User: The target is parvalbumin from Colubroidea: MSMSDFLSPLDIAAAIQAFQAPGSFDHRKFFQLTGMSKKSVNQIKNIFKLLDDDENGVIEEDELPFFLQKFQPGARLLTATEMEKFMAAGDRDRDGKVGAEEFQEMVQS

The starting minibinder is: SYEEREELEFFKRVLERYYERIKLMRIFGEDPRREKRIARKILLRIERVGRFSPELQELVDEIREKIDELEKLAEEVEREYRRLHGQ

Folding the sequences together gives this model.
């Protein structure tokens, strides 16, 4: 199971290109541009499993600088402000973590 | 740049938190595998920052030292973890 089973590499590359400028990242537009927002709940949860390197069921704040690199090696890191915005949208419980259900809700919101 | 300095300060706080976490993980017999993995990613990033932003080298060196200390502790804790699990 790989990311290309769910998302087009061309869409991923275009999305990352659209947000090359530090500070420009918008997670809602990123999910739209990659086609993720149109996937089923199960497909989004499978994508989350690919993003969850530790297989511990969460994406933690300390991993967020590297978020774009999970889609394309060599992509830029997110800035502190971009990370804060992402966590504010996805961390419903305010525990510094985004689980599969929180991620799915973020993607479809 | 300003963004790079903020990034390095964020990494420094993460590593300080990890060091304290790994000390507790030692007491509770837990494996610091995740913390080691993230520290390695931080190391790769700060080396690039130091190469392209020499004005930040002192902060990069400080963070590198924290990573070295963290890895030494994590290796000790990892060995103890493996010992507890019969390895």
């Amino acid at each position: 199971m790989s990311m290309s089973d769910f998302l087009s590499p061309l869409d991923i590359a275009a999305a990352i290109q659209a947000f090359q400028a530090p500070g420009s990242f918008d997670h809602r537009k990123f999910f739209q541009l990659t086609g993720m927002s149109k996937k089923s709940v199960n497909q989004i949860k499978n994508i989350f499993k690919l993003l969850d390197d530790d297989e511990n069921g969460v994406i933690e704040e300390d991993e967020l600088p590297f978020f774009l690199q999970k889609f394309q090696p060599g992509a830029r890191l997110l800035t502190a402000t971009e990370m804060e915005k992402f966590m504010a949208a996805g961390d419903r419980d305010r525990d510094g973590k985004v689980g599969a259900e929180e991620f799915q809700e973020m993607v479809q919101s | 740049s300003y963004e790079e300095r903020e990034e390095l300060e964020f990494f420094k706080r993460v590593l300080e938190r990890y060091y304290e976490r790994i000390k507790l993980m030692r007491i509770f017999g837990e494996d610091p595998r995740r913390e080691k993995r993230i520290a390695r990613k931080i190391l790769l990033r700060i080396e690039r920052v130091g190469r392209f932003s020499p004005e930040l080298q002192e902060l990069v060196d400080e963070i590198r030292e924290k990573i070295d200390e963290l890895e030494k502790l994590a290796e000790e804790v990892e060995r103890e973890y493996r010992r507890l699990h019969g390895q």

All structures and binding effects here are computed, not measured.

The first step is R34A. Binder R34 forms salt bridges with target D54, E60, D62 and E63. Does this swap make the binder less sticky?

Reply: Yes, far less sticky by prediction, with no reliable bound pose. Alanine has neither the charge nor the reach to pair with that acidic cluster, which probably explains the loss. The start remains the parent sequence, the best design so far, on which the next step builds.

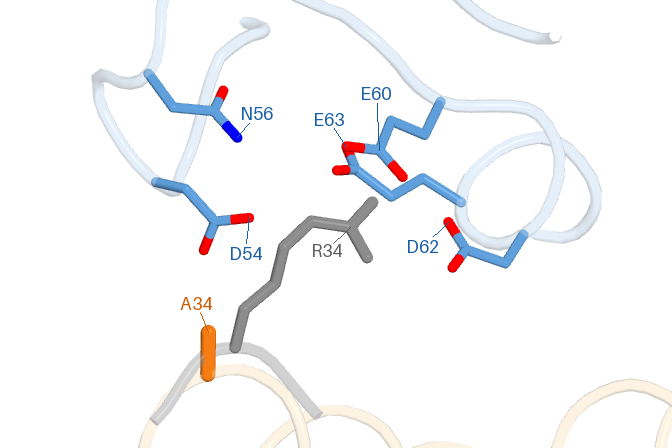
R34A laid onto the parent's pose, with the old side chain gray, the new one orange, and target D54, E60, D62 and E63 blue. Only one of the repeated predictions is pictured each time, with dashes for its possible hydrogen bonds; the text goes by what most predictions agree on, which may be fewer bonds.

User: Binder E35 has no steady contact with the target. Does E35Y strengthen the binder's hold?

Reply: No, predicted binding gets weaker and the pose becomes uncertain, so E35 stays. The contacts don't explain this result.

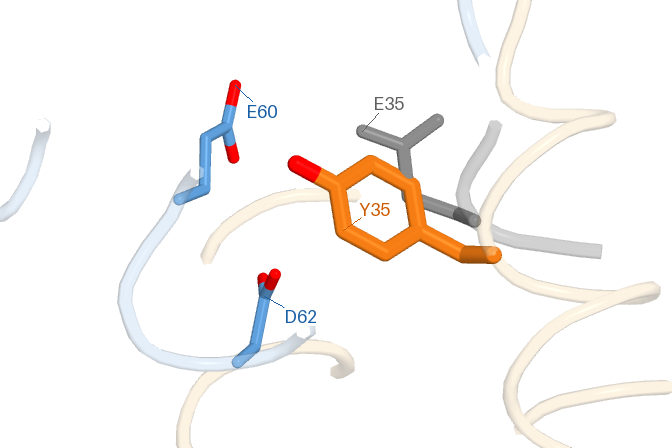
E35Y with target E60 and D62.

User: Binder F10 rests against target P65 and M83, while binder R33 has no regular partner. Does F10L with R33E improve binding, or is it a liability?

Reply: It's a predicted liability and is dropped. No clear pose emerges. Leucine may cover the nonpolar patch less well, or the acidic target may repel the new glutamate.

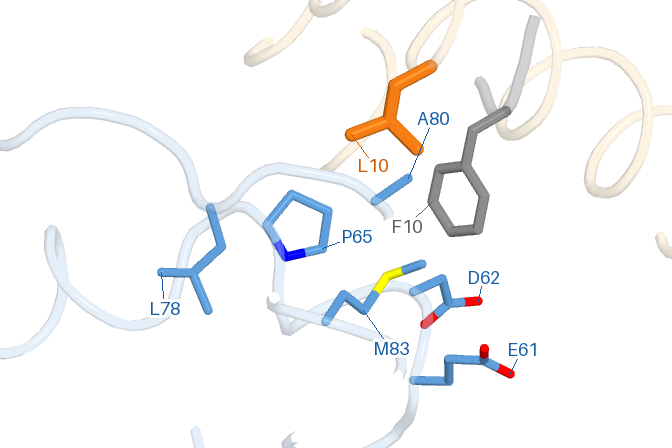
F10L with target P65, M83 and their neighbours.

User: Binder F11 lies against target P65 and F66, and R34 bridges the acidic cluster. Does F11G with R34A push affinity up or down?

Reply: Down, in the prediction, so the parent sequence stands. The pose is unresolved, plausibly because both a ring and a charge are gone. The contacts don't explain why the drop is smaller than with R34A alone.

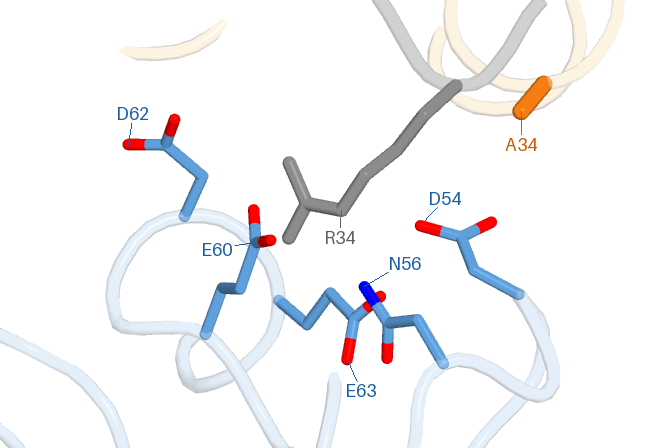
R34A with target D54, E60, D62 and E63.

User: Binder R37, a helical turn from R34, shares its salt-bridge partner, target D54. With R34K and R37N, is the binder less sticky?

Reply: Yes, it is modelled as less sticky, with no dependable pose, and both arginines stay. Lysine keeps the charge but offers fewer hydrogen bonds, while asparagine is neutral. Either could loosen the hold.

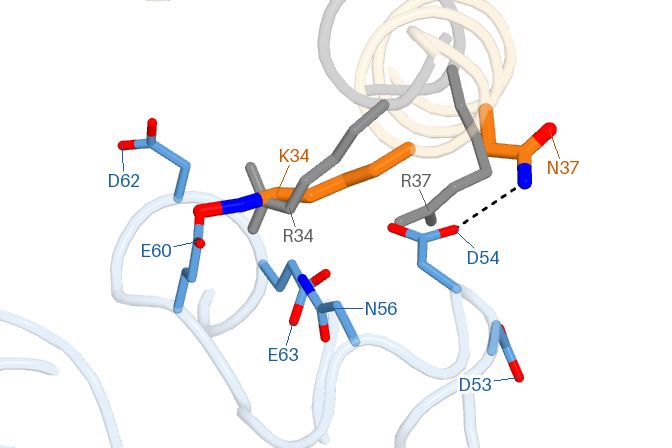
R34K and R37N with target D53, D54, E60, D62 and E63.

User: Do F10W and R37V, which alter the contacts with target P65, M83 and D54, strengthen the hold?

Reply: No, computed binding gets much weaker, and the pair is discarded. The binder finds no settled position. Tryptophan may be too bulky, and valine cannot form a salt bridge, but their effects aren't separable here.

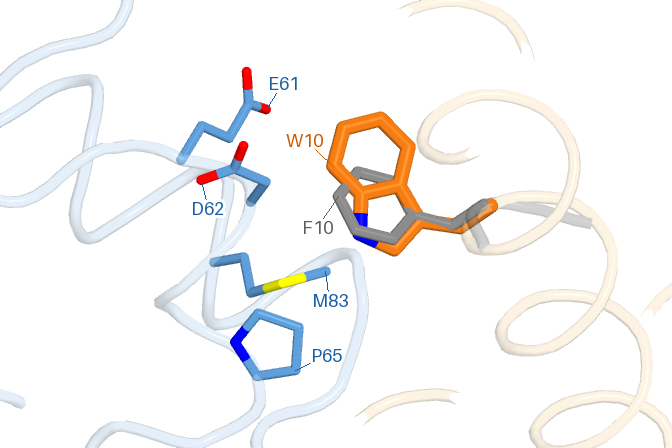
F10W laid onto the parent's pose, with target E61, D62, P65 and M83.

User: Back at binder E35, which lacks a stable partner, is E35Q an improvement or a liability?

Reply: Neither; it's predicted to be about neutral and isn't kept. Glutamine makes no lasting contact either. The charge seems dispensable, so the E35Y loss may reflect something particular to tyrosine, such as its size.

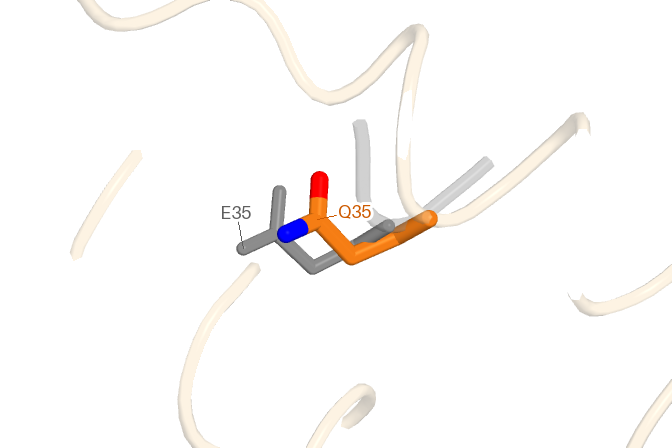
E35Q, with no target residue close enough to be drawn.

User: Binder Y18, on the first helix, leans on target D62 and hydrogen-bonds to it. Does Y18V move affinity up or down?

Reply: Sharply down, by prediction, so Y18 stays. The pose is unreliable. Valine is probably too short to reach target D62, and its branching near the backbone suits helices poorly.

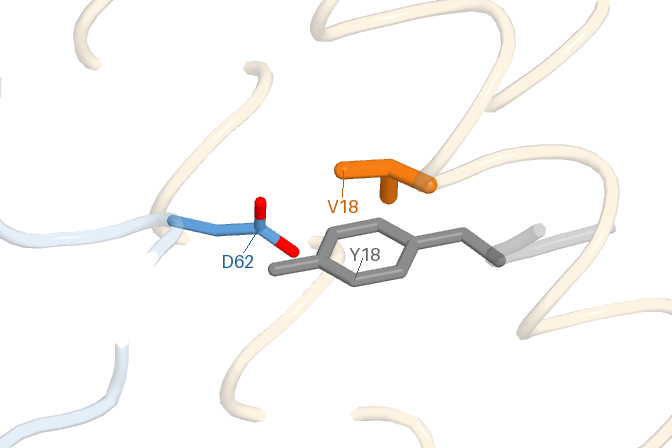
Y18V with target D62.

User: On the second helix, binder K41 pairs with target D53, touches F66 and sits near the like-charged K70, while binder R45 lies on target L77. Do K41V and R45Q make the binder less sticky?

Reply: Yes, it is expected to be much less sticky, and neither swap is kept. There is no convincing pose. The lost salt bridge or poorer coverage of target F66 and L77 could be responsible.

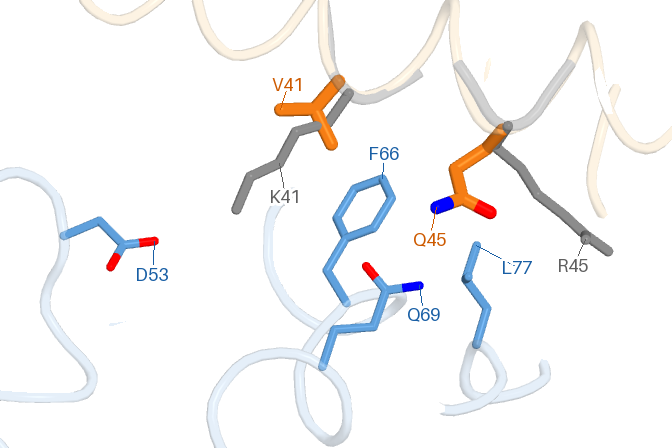
K41V and R45Q laid onto the parent's pose, with target D53, F66, Q69 and L77.

User: Y18F removes the hydroxyl that bonds to target D62. Does it strengthen the hold?

Reply: Yes, it strengthens predicted binding and joins the parent sequence. F18 still rests on target D62 without the hydrogen bond, and binder R34 stops pressing against target E63 but keeps that salt bridge. Given the valine result, the ring seems to be what matters. Losing the hydroxyl may spare the cost of shielding a polar group from water.

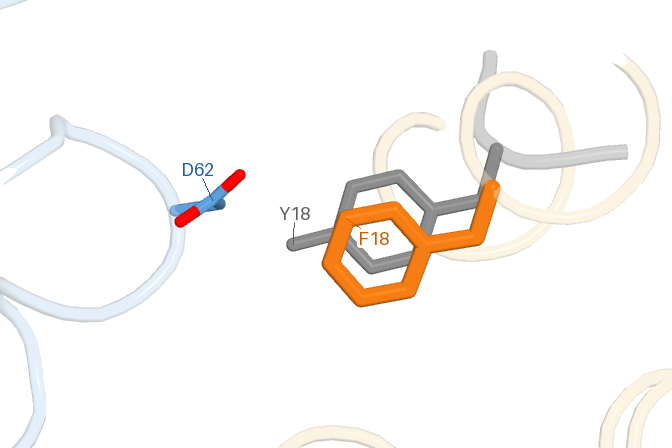
Y18F with target D62.

User: Binder F10 covers target P65 and M83. Does F10G improve on the new parent sequence, or is it a liability?

Reply: It's a large predicted liability, so F10 stays. No firm pose remains. Glycine likely leaves the nonpolar patch bare and may also loosen the first helix.

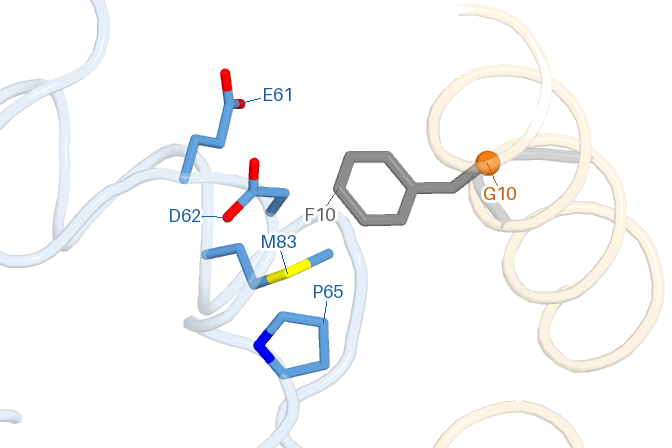
F10G laid onto the parent's pose, with target E61, D62, P65 and M83.

User: F10L changes that same contact, and I42A shortens a binder residue that only grazes target F66. Does affinity go up or down?

Reply: Far down, as computed, with the placement in doubt, and the pair is dropped. Both variants containing F10L lose ground, which suggests phenylalanine fits better, though neither tests leucine alone.

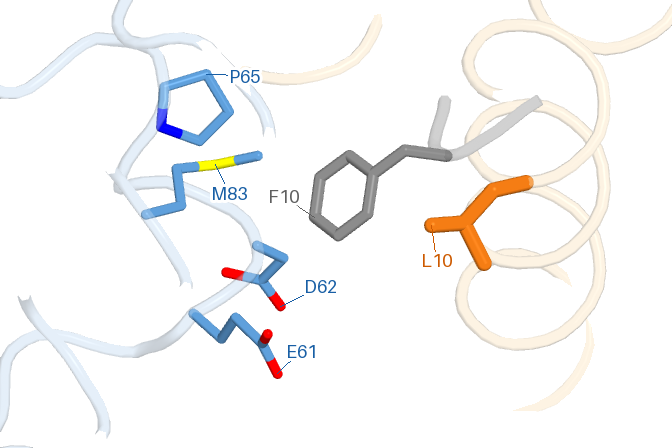
F10L laid onto the parent's pose, with target E61, D62, P65 and M83.

User: Binder R21 brushes target E60 and D62, two of the acids R34 bridges. With R21N and R34H, is the binder less sticky?

Reply: Yes, much less in the prediction, so the parent sequence is unchanged. The pose is poorly defined. Histidine is shorter than arginine and mostly uncharged, probably a poor match for the acids, though R21N may contribute.

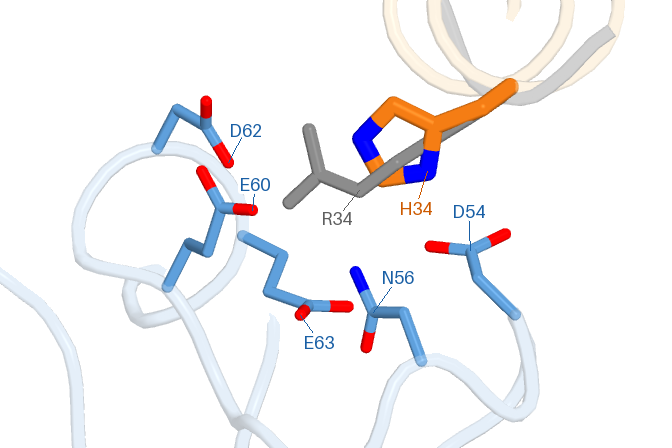
R34H laid onto the parent's pose, with target D54, E60, D62 and E63.

User: Binder F18 sits against target D62. Does F18P strengthen the hold?

Reply: No, modelled binding gets far weaker, without a trustworthy pose, and F18 stays. Proline removes the ring and cannot donate a backbone hydrogen bond, so it probably disrupts both the contact and the helix.

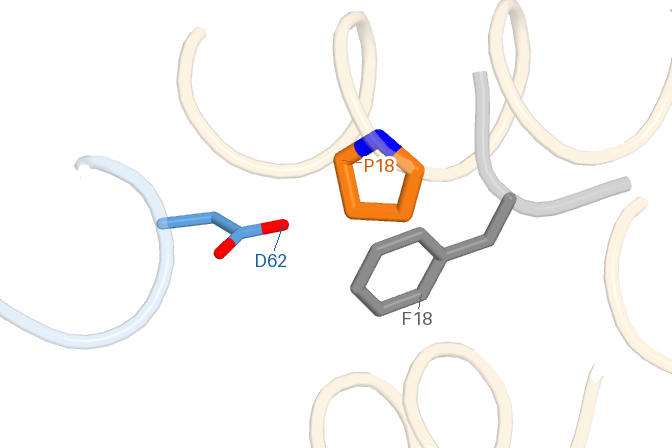
F18P with target D62.

User: Binder I38 lightly touches target D62 and E63, beside the salt bridges of R34. Is R34N with I38R an improvement or a liability?

Reply: It's a severe liability by prediction and is set aside. The binder has no clear placement. An arginine one turn along apparently cannot stand in for R34, and it may cause crowding of its own.

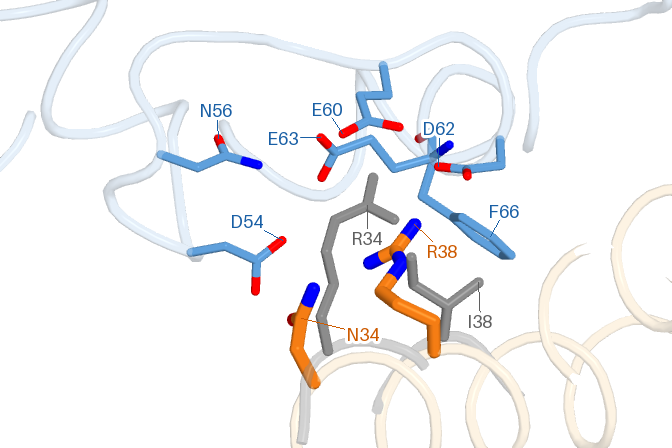
R34N and I38R laid onto the parent's pose, with target D54, E60, D62, E63 and F66.

User: Early in the first helix, binder E6 has no steady contact and E7 just skims target L77. Do E6R and E7L push affinity up or down?

Reply: Up, by a large predicted margin, and both enter the parent sequence. R6 lies on target A80, hydrogen-bonds to T81 and forms a salt bridge with E84. L7 settles against target P65 and M83. Binder E3 also now meets target T79 and bonds to the backbone of A80 and T81.

The gain probably comes from a wider interface and less negative charge facing an acidic target, but neither swap can be credited alone.

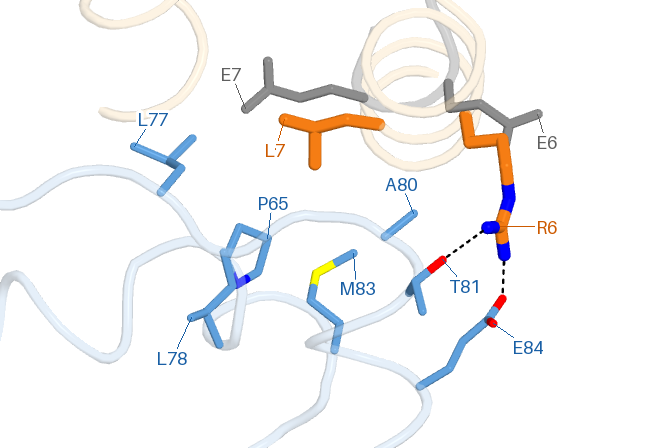
E6R and E7L with target P65, L77, A80, T81, M83 and E84.

User: In this parent sequence, binder K41 touches only target F66, and R45 rests on target L77. Do K41N and R45Y make the binder less sticky?

Reply: No, it is predicted to become stickier, and both are carried forward. N41 and Y45 keep the same partners. Binder F11 now reaches target L77, and binder R48 bonds to the backbone of target G74, although binder R37 comes near the like-charged target K70.

Tyrosine's ring may suit the nonpolar L77 better than arginine or glutamine does, though position 41 changes too. Positive charge at these two positions appears unnecessary, so its loss alone is unlikely to explain the K41V and R45Q result.

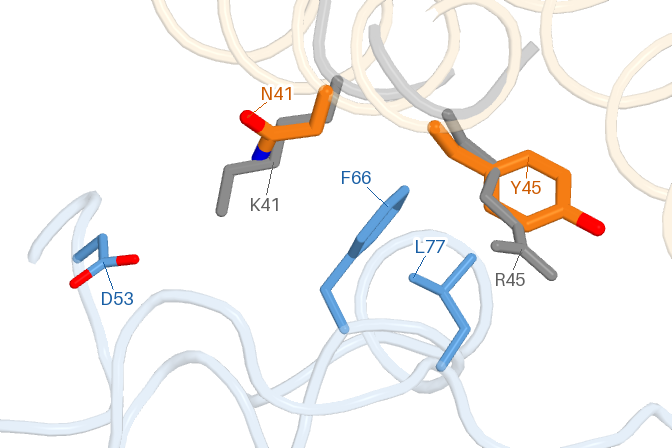
K41N and R45Y with target D53, F66 and L77.

User: Binder R37 now pairs with target D53 and D54, and R34 still with target D54, E60, D62 and E63. Does R34K with R37Q strengthen the hold?

Reply: No, computed binding gets weaker, so the arginines stay. K34 keeps salt bridges only to target D54 and E60, and Q37 has no consistent contact. Binder R21 picks up target D62, apparently without making up the difference. Arginine's broad, forked tip probably spans these acids better than lysine's single amine, though the loss at 37 may matter too.

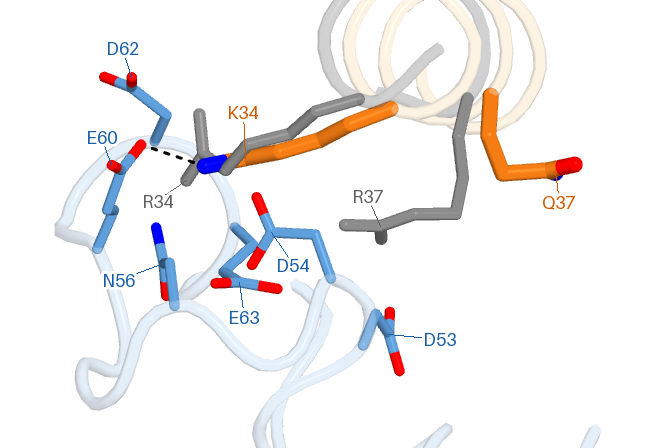
R34K and R37Q with target D53, D54, E60, D62 and E63.

User: Binder F11 nestles against target P65, F66 and L77. Does F11W improve binding, or is it a liability?

Reply: It's a predicted liability and isn't adopted. W11 touches the same residues, but binder R48 loses its bond to the backbone of target G74. The larger ring may shift how the helices sit.

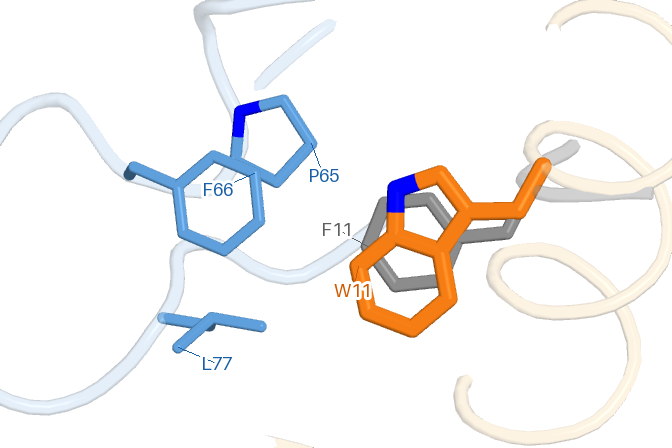
F11W with target P65, F66 and L77.

User: Which design is best overall, and what does this target want from a binder?

Reply: The best carries E6R, E7L, Y18F, K41N and R45Y. It is predicted to bind far better than the start, with a confidently modelled interface.

Its sequence is: SYEERRLLEFFKRVLERFYERIKLMRIFGEDPRREKRIARNILLYIERVGRFSPELQELVDEIREKIDELEKLAEEVEREYRRLHGQ

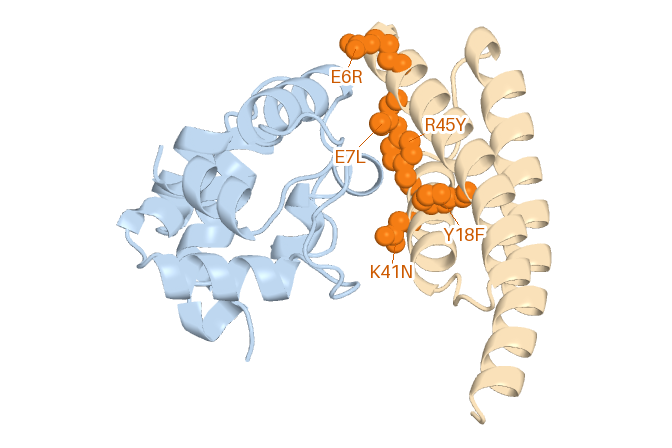
The final complex, with the target pale blue, the binder pale orange and side chains that differ from the start as orange spheres.

The predictions favor positive charge facing the target's acids, with nonpolar side chains alongside. Binder R34 spans target D54, E60, D62 and E63, supported by binder R37 at target D53 and D54. Every variant replacing either arginine fares worse, though only R34 is tested alone.

On the first helix, they favor phenylalanine at 10 against target P65 and M83, at 11 against target P65, F66 and L77, and at 18 against target D62. Two further changes are supported only as pairs: arginine at 6 near target E84 with leucine at 7 on target P65, and asparagine at 41 on target F66 with tyrosine at 45 on target L77.

They argue against shrinking the phenylalanines, enlarging them to tryptophan, or putting glycine or proline at those helical positions. Tyrosine at 35 is also disfavored, so even a position with no steady target contact isn't necessarily free to change.